Side-chain changes in an antibody Fv against a bacterial sigma factor

The target is a bacterial sigma factor, or possibly one domain of it: MSGSASDLQQLYLDHHGWLHGWLRQRMGCSHNAADLAQDTFLRLLSKERDLSPLRDPRAYLSTIAHSLLVNHWRRQAIERAYLQGQSLQ

The starting Fv, numbered sequentially along each of its heavy and light chains, is: VH: EVQLVESGGGLVQPGGSLRLSCAASGFSIGAYYIHWVRQAPGKGLEWVASIFNPGRDKSYADSVKGRFTISADTSKNTAYLQMNSLRAEDTAVYYCARDGDYDDDEGHIVLAIQYWGQGTLVTVSS VL: DIQMTQSPSSLSASVGDRVTITCRASQSILFLLAWYQQKPGKAPKLLIYSADNLQSGVPSRFSGSRSGTDFTLTISSLQPEDFATYYCQQSFNSGDSYTFGQGTKVEIK

A model of the two together, with the target as the first chain:
């Protein structure tokens, strides 16, 4: 759909920079933040065909990004504990 | 495996205070959102509060803002709900709950509460 | 604030019937909706997440679907153990607001 493709591109252009900054503040790594920002958009789009009716796109994006960020922190906490165990040996 | 056990419920007068505890086992509470959800007798489910440590993400339903405080002590693997200025309408069974994993095996977003305790009854009555 | 309106508030059905429960959000929540089953005296149980994904261990007779802001839970062939109250729950703006529908009680004739 031509309208859907334009809406998708506009959503990315309007909000990607904000989302990346939001994630970078919480992650401390620009590369990891860019990866999660991209994944946030991909997961939103895998479930949604028409993005034009969104009233507050940043609320939706932050909801998905929160879930991915919490998963990232959980993985980091597990990894940090493993590396500390190795260093104490 | 995953278990959540609530405690601290009881009878309290209006204006009083109680602290609920949620002892978790089988996982670290620091790695997941922990929720309090309540259910008044004969009524539906009402979300009350959520916390994620260490992100310091705390949120509250409008009905309890300013009166209730959610907290967690990761060294004890326990979450708490401090309830102040209690009212009759706060009478409910209070469930402690945890999100499922945030991805399923196929990478789908899972924003849902998978694990629930058995609940603890709080009765606010004069 | 997002309101979740369930219908019907209760229904009676026979074993083997197809049962449909509807939940409507007051604004778009995309796919951010879950369905729960609760039996008397028990904690709720997750059935469906992200509108249409079946939770592990839940019978395949349960399914979820979405059309805009209308979400549907379907039980294709009602069983005696499906006597329960069902709730939808939105998770929009994770960490700031969660809202349950008021519930649908399913009674078996």
């Amino acid at each position: 759909m031509s309208g859907s493709a334009s809406d998708l591109q506009q959503l990315y252009l309007d909000h990607h920079g904000w989302l990346h900054g939001w994630l970078r503040q919480r992650m401390g790594c620009s590369h990891n933040a860019a990866d999660l920002a991209q994944d946030t958009f991909l997961r939103l789009l895998s479930k949604e065909r028409d993005l034009s009716p969104l009233r507050d796109p940043r609320a939706y994006l932050s909801t998905i990004a929160h879930s991915l960020l919490v998963n990232h922190w959980r993985r980091q906490a597990i990894e940090r504990a493993y590396l500390q165990g190795q260093s104490l040996q | 495996e995953v278990q959540l056990v609530e405690s601290g419920g009881g009878l309290v007068q209006p204006g009083g205070s109680l602290r609920l505890s949620c002892a978790a086992s089988g996982f670290s509470i620091g790695a997941y959102y922990i929720h309090w959800v309540r259910q008044a007798p004969g009524k539906g489910l009402e979300w009350v509060a959520s916390i994620f440590n260490p992100g310091r993400d705390k949120s509250y339903a409008d009905s309890v803002k300013g009166r209730f405080t959610i907290s967690a002590d990761t060294s004890k693997n326990t979450a708490y709900l401090q309830m102040n200025s209690l009212r009759a309408e706060d009478t409910a069974v209070y469930y402690c709950a945890r999100d499922g994993d945030y991805d399923d095996d196929e990478g789908h977003i899972v924003l849902a509460i998978q694990y629930w305790g058995q609940g603890t009854l709080v009765t606010v009555s004069s | 604030d997002i309101q979740m309106t369930q219908s019907p508030s209760s229904l009676s059905a026979s074993v083997g019937d197809r049962v449909t429960i509807t939940c409507r959000a007051s604004q778009s929540i995309l796919f951010l909706l879950a369905w729960y089953q609760q039996k008397p005296g028990k904690a709720p149980k997750l059935l469906i997440y992200s509108a249409d994904n079946l939770q592990s261990g839940v019978p395949s007779r349960f399914s979820g679907s979405r059309s805009g802001t209308d979400f549907t839970l379907t039980i294709s062939s009602l069983q005696p153990e499906d006597f329960a109250t069902y709730y939808c729950q939105q998770s929009f703006n994770s960490g700031d607001s969660y809202t349950f529908g008021q519930g649908t009680k399913v009674e078996i004739k």

Every statement about binding comes from a predicted interface score, and the structures too are computed rather than measured.

The first variant combines heavy I109→L with light F92→Y and is inferior to the starting design by the score. Originally, heavy I109 lies against target R43 and I64, and light F92 against target Y60. Both changes are conservative, yet the variant cannot be placed reliably on the target, so contacts cannot show which is responsible.

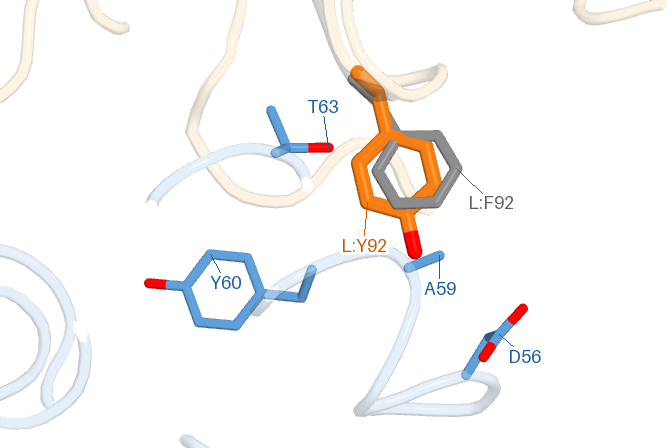
Light F92→Y near target D56, A59, Y60 and T63, with the old side chain gray, the new one orange and target residues blue. Here and below, any dashes link polar atoms that lie close in one sampled model; the discussion ignores those that don't recur across predictions.

Heavy Y32→W with light F31→L is predicted to weaken binding relative to the running best, still the starting design. Heavy Y32 rests on target R74 and light F31 on target K47. Aromatic rings make good surfaces for such long basic side chains, and reshaping either may spoil the fit, but the variant has no dependable pose to confirm this.

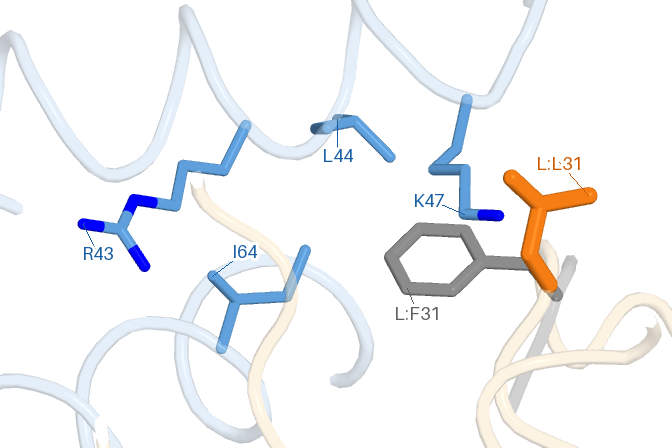
Light F31→L, laid onto the earlier design's pose, with target R43, L44, K47 and I64.

On its own, light L30→Y is a predicted loss. The leucine, in CDR-L1, sits among target E48, L54 and Y60. The tyrosine's placement is uncertain, though a plausible inference is that its larger, rigid ring has too little room there.

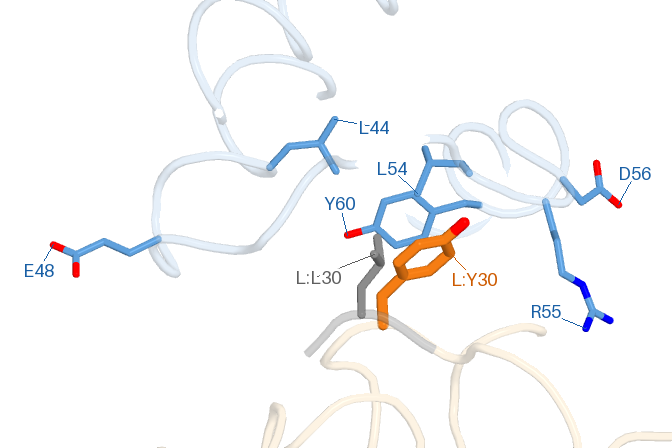
Light L30→Y among target L44, E48, L54, R55, D56 and Y60.

Heavy D103→S is also inferior by the score. The aspartate in CDR-H3 forms a salt bridge with target R43, which a short, neutral serine cannot do. No reliable pose emerges, but the single change suggests that negative charge is useful here.

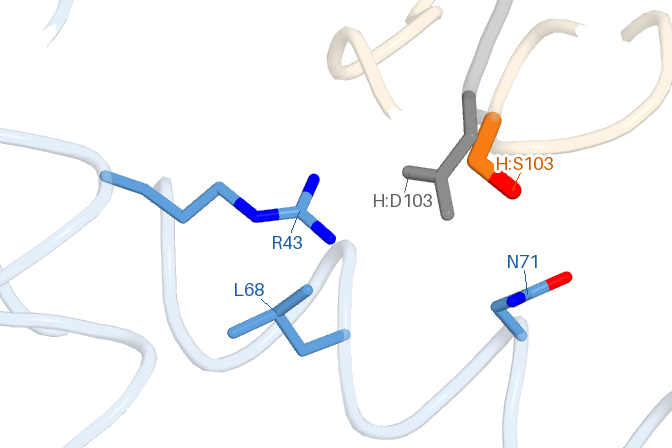
Heavy D103→S beside target R43, L68 and N71.

Pairing heavy Y32→R with heavy D57→E leaves predicted binding about the same. The pose moves, and heavy E57 forms a salt bridge with target R26, where the shorter aspartate has no steady contact. Heavy R32 still lies against target R74 but brings like charges together. The attraction and repulsion may cancel, and neither change is kept.

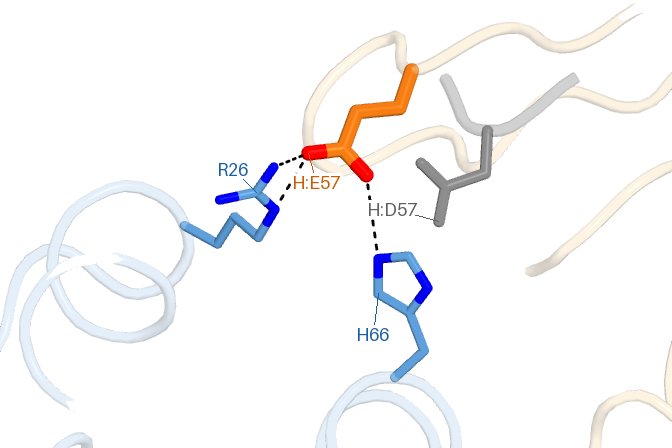
Heavy D57→E with target R26 and H66.

Heavy G55→K is predicted to strengthen binding, and this variant becomes the running best. The glycine in CDR-H2 makes no lasting contact, whereas the lysine lies against target W73, whose broad ring suits a long, positively charged side chain. The Fv also shifts, giving target R74 a salt bridge with heavy D99 and a backbone hydrogen bond with heavy G100, so part of the benefit may be indirect.

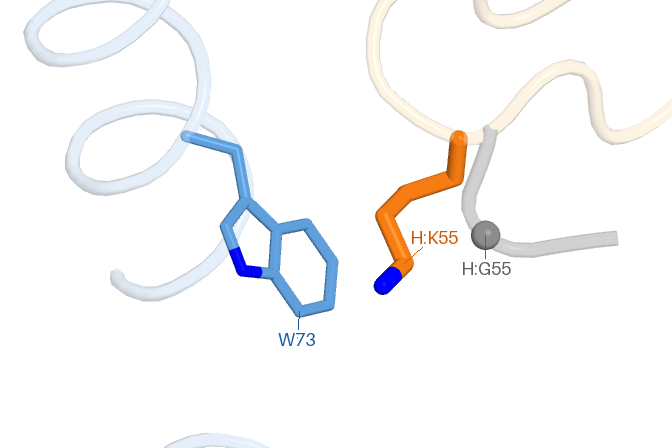
Heavy G55→K next to target W73.

Made on this new background, light D52→W brings a predicted loss. The aspartate in CDR-L2 pairs with the charge of target K47. Tryptophan removes the negative charge and adds bulk, and either could matter, since the modelled complex is too uncertain to interpret.

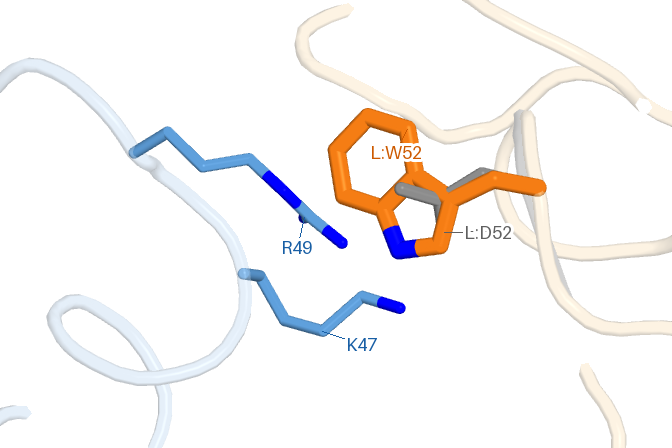
Light D52→W, superimposed on the earlier design's pose, with target K47 and R49.

The variant carrying heavy Y32→G and light F31→V is far inferior by the score. In the running best, heavy Y32 supports target R74, while light F31 touches target K47, Y60 and I64. Removing both rings probably strips away packing surface, although no trustworthy pose results and the two effects cannot be separated.

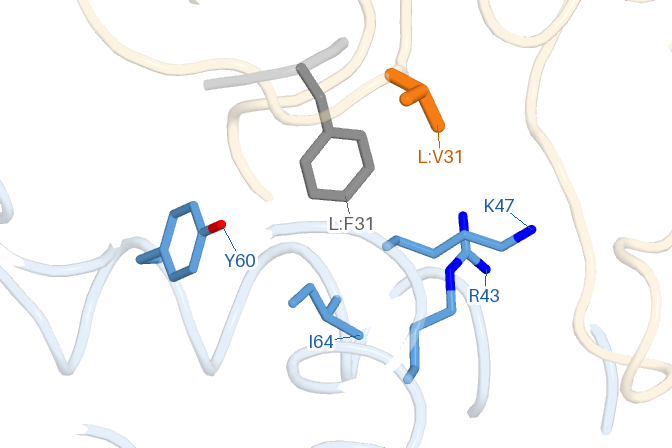
Light F31→V near target R43, K47, Y60 and I64.

Heavy A31→S together with heavy P54→N gives a large predicted loss. Heavy A31 contacts target R74 and I78 and makes a backbone hydrogen bond to that arginine, and heavy P54 lies against target W73. Polar replacements may suit these hydrocarbon contacts poorly, and losing proline may loosen the loop. Without a reliable pose, both ideas remain conjecture.

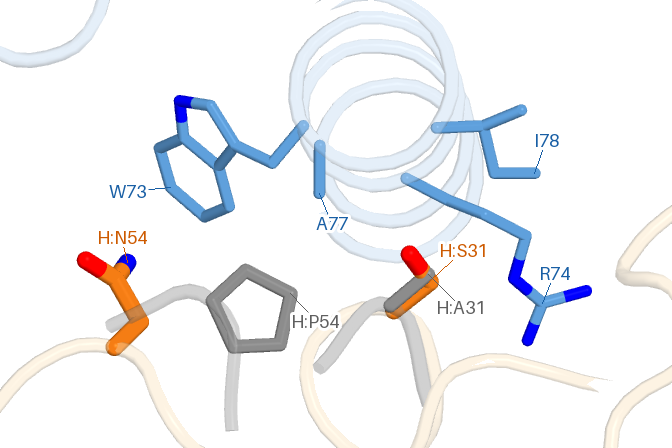
Heavy A31→S and P54→N, laid onto the earlier design's pose, with target W73, R74, A77 and I78.

With heavy H108→I and heavy I109→K, the score is essentially unchanged. Heavy position 108 only grazes target R43 and S67 with either side chain. Heavy I109 touches target V70 in the running best, while the lysine finds no steady partner. New contacts to target Y60, a hydrogen bond from light S28 and packing from light F92, may compensate. The running best stays as it is.

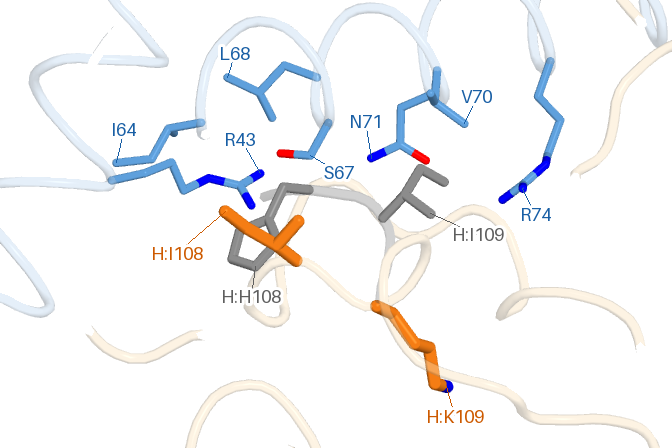
Heavy H108→I and I109→K with target R43, I64, S67, L68, V70, N71 and R74.

Heavy F52→Y is predicted to weaken binding. Either ring rests on target V70 and W73, but the pose moves. Heavy A31 loses target I78, while light S28, L30 and F92 gain contacts with target Y60, E48 and A59, respectively. These contacts do not clearly explain the loss; the added hydroxyl may be unwelcome on a nonpolar patch.

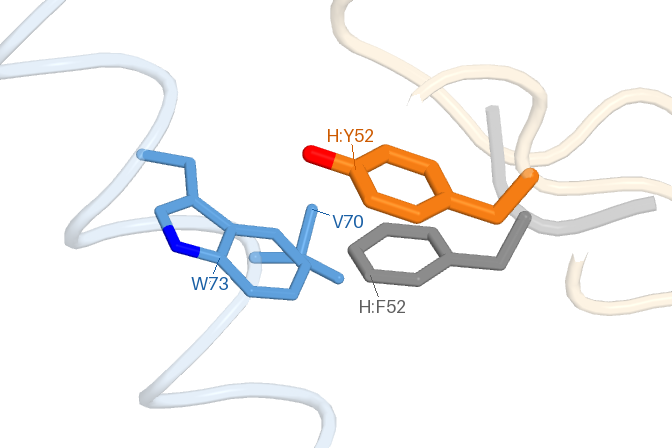
Heavy F52→Y with target V70 and W73, the old binder laid onto the new pose.

The combination of heavy A31→L and light L30→G is superior by the score, and both changes join the running best. Heavy L31 keeps the packing and backbone hydrogen bond to target R74, though not the contact with target I78. Light G30 gives up the leucine's packing against target Y60 and T63 and only brushes target E48 and Y60. As the Fv resettles, heavy D101 forms a salt bridge with target R74, replacing the bonds from heavy D99 and G100. Heavy Y102 comes to lie on target S67 and V70, and heavy Y33 leaves that valine. The gain may come from this rearrangement, and neither change can be credited alone.

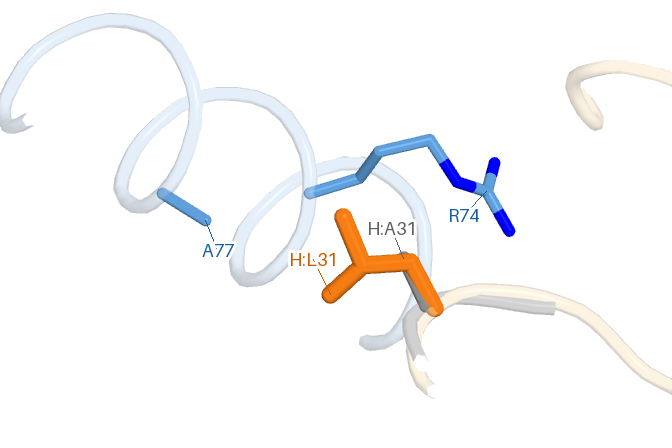
Heavy A31→L with target R74 and A77, the old binder superimposed on the new pose.

Light S91→D is a predicted loss. The serine in CDR-L3 scarcely reaches target T63, and the aspartate has no stable contact, so the contacts explain little. An unpaired charge near the interface may be costly.

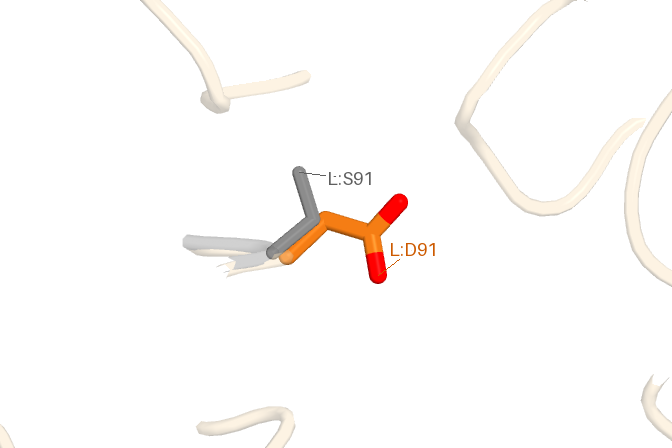
Light S91→D, with the old binder laid onto the new pose and no target residue close enough to draw.

Light D52→Y proves inferior by the score. The tyrosine rests against target R49 but gives up the salt bridge to target K47. Although heavy H108 gains contact with that lysine, light S50 loses its backbone hydrogen bond to it, and heavy D101 and I109 part from target R74 and L68, respectively. Since tryptophan also fares poorly here, the charge pair seems worth more than aromatic surface.

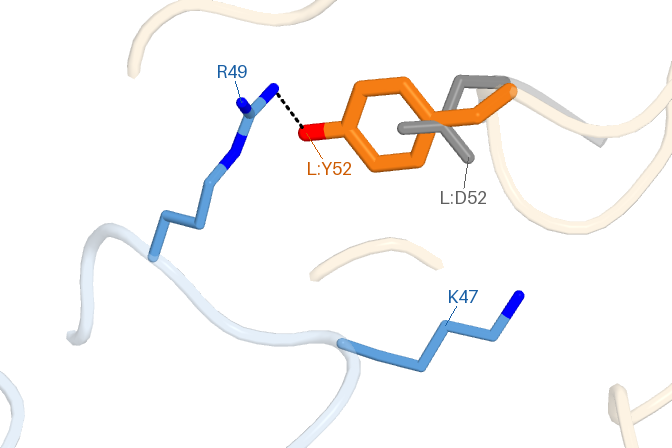
Light D52→Y beside target K47 and R49.

Combining heavy D101→S with light D52→Y is likewise predicted to weaken binding. Their salt bridges to target R74 and K47 disappear, leaving the serine in marginal contact and the tyrosine without a steady partner. In the shifted pose, heavy Y102 loses target V70 and N71, and heavy D103 loses target R43. The acidic residues may help hold the loops in place, though the serine's own effect is not isolated.

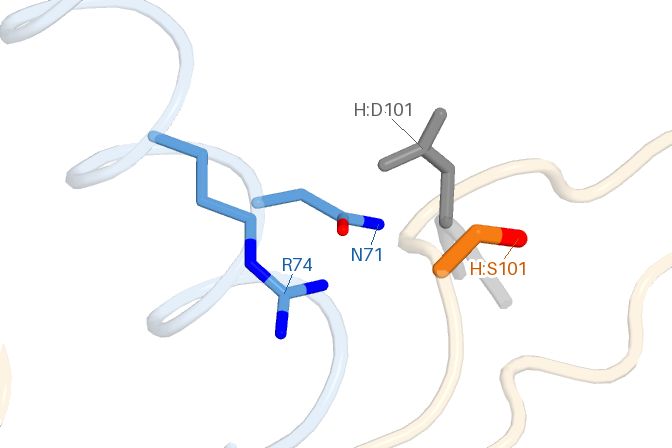
Heavy D101→S near target N71 and R74.

Heavy D103→Y with light F31→L is predicted to weaken binding greatly. In the running best, heavy D103 forms salt bridges with target R43 and R75 and a hydrogen bond with target N71, while light F31 nestles among target K47, E48, Y60 and I64. The variant has no credible pose, but its loss agrees with the earlier variants that alter either position.

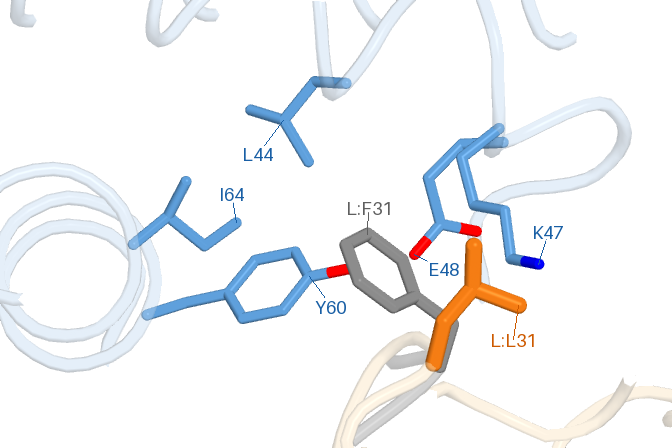
Light F31→L, laid onto the earlier design's pose, with target L44, K47, E48, Y60 and I64.

Heavy P54→L with light F92→L yields a predicted gain, and both changes are kept. Heavy P54 has no steady contact in the preceding design, whereas the leucine reaches target W73. Light L92 retains the contact with target Y60 but drops target A59. Added nonpolar contact with the tryptophan is a reasonable explanation, although neither change is tested alone.

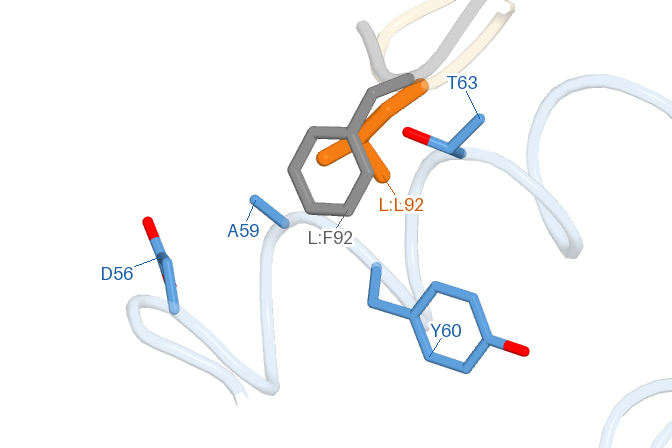
Light F92→L near target D56, A59, Y60 and T63.

This variant is the overall best, far superior to the start by the score, and its interface is predicted with confidence. It carries heavy A31→L, P54→L and G55→K, and light L30→G and F92→L: VH: EVQLVESGGGLVQPGGSLRLSCAASGFSIGLYYIHWVRQAPGKGLEWVASIFNLKRDKSYADSVKGRFTISADTSKNTAYLQMNSLRAEDTAVYYCARDGDYDDDEGHIVLAIQYWGQGTLVTVSS VL: DIQMTQSPSSLSASVGDRVTITCRASQSIGFLLAWYQQKPGKAPKLLIYSADNLQSGVPSRFSGSRSGTDFTLTISSLQPEDFATYYCQQSLNSGDSYTFGQGTKVEIK

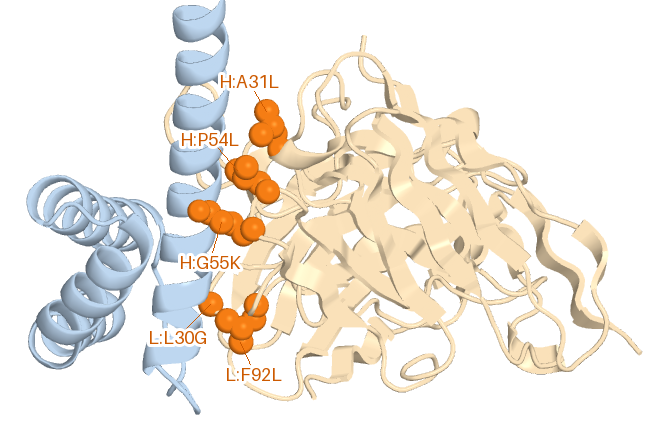
The whole final complex, with the target pale blue, the binder pale orange and side chains that differ from the start as orange spheres.

The predictions favor a binder that meets this target's basic residues with acidic ones. Single changes support heavy D103 opposite target R43 and light D52 opposite target K47, while the case for heavy D101 opposite target R74 is less direct. Around target W73 they favor hydrocarbon surface, supplied by phenylalanine at heavy 52, the long lysine at heavy 55 and, on paired evidence, leucine at heavy 54.

The rest of the modelled interface relies largely on aromatic and aliphatic side chains. Heavy L31 and Y32 lie against target R74, heavy Y102 covers target S67 and V70, light F31 meets target K47, E48 and I64, and light L32 and L92 touch target Y60. Light F31 seems worth keeping, since every variant replacing it is inferior, though each has a second change. Heavy 108 and 109 appear more tolerant, at least as an isoleucine and lysine pair.

The predictions disfavor trading the salt-bridging aspartates for neutral or aromatic residues, adding a hydroxyl at heavy 52, placing an acid at light 91, and putting tyrosine at light 30, where glycine is accommodated.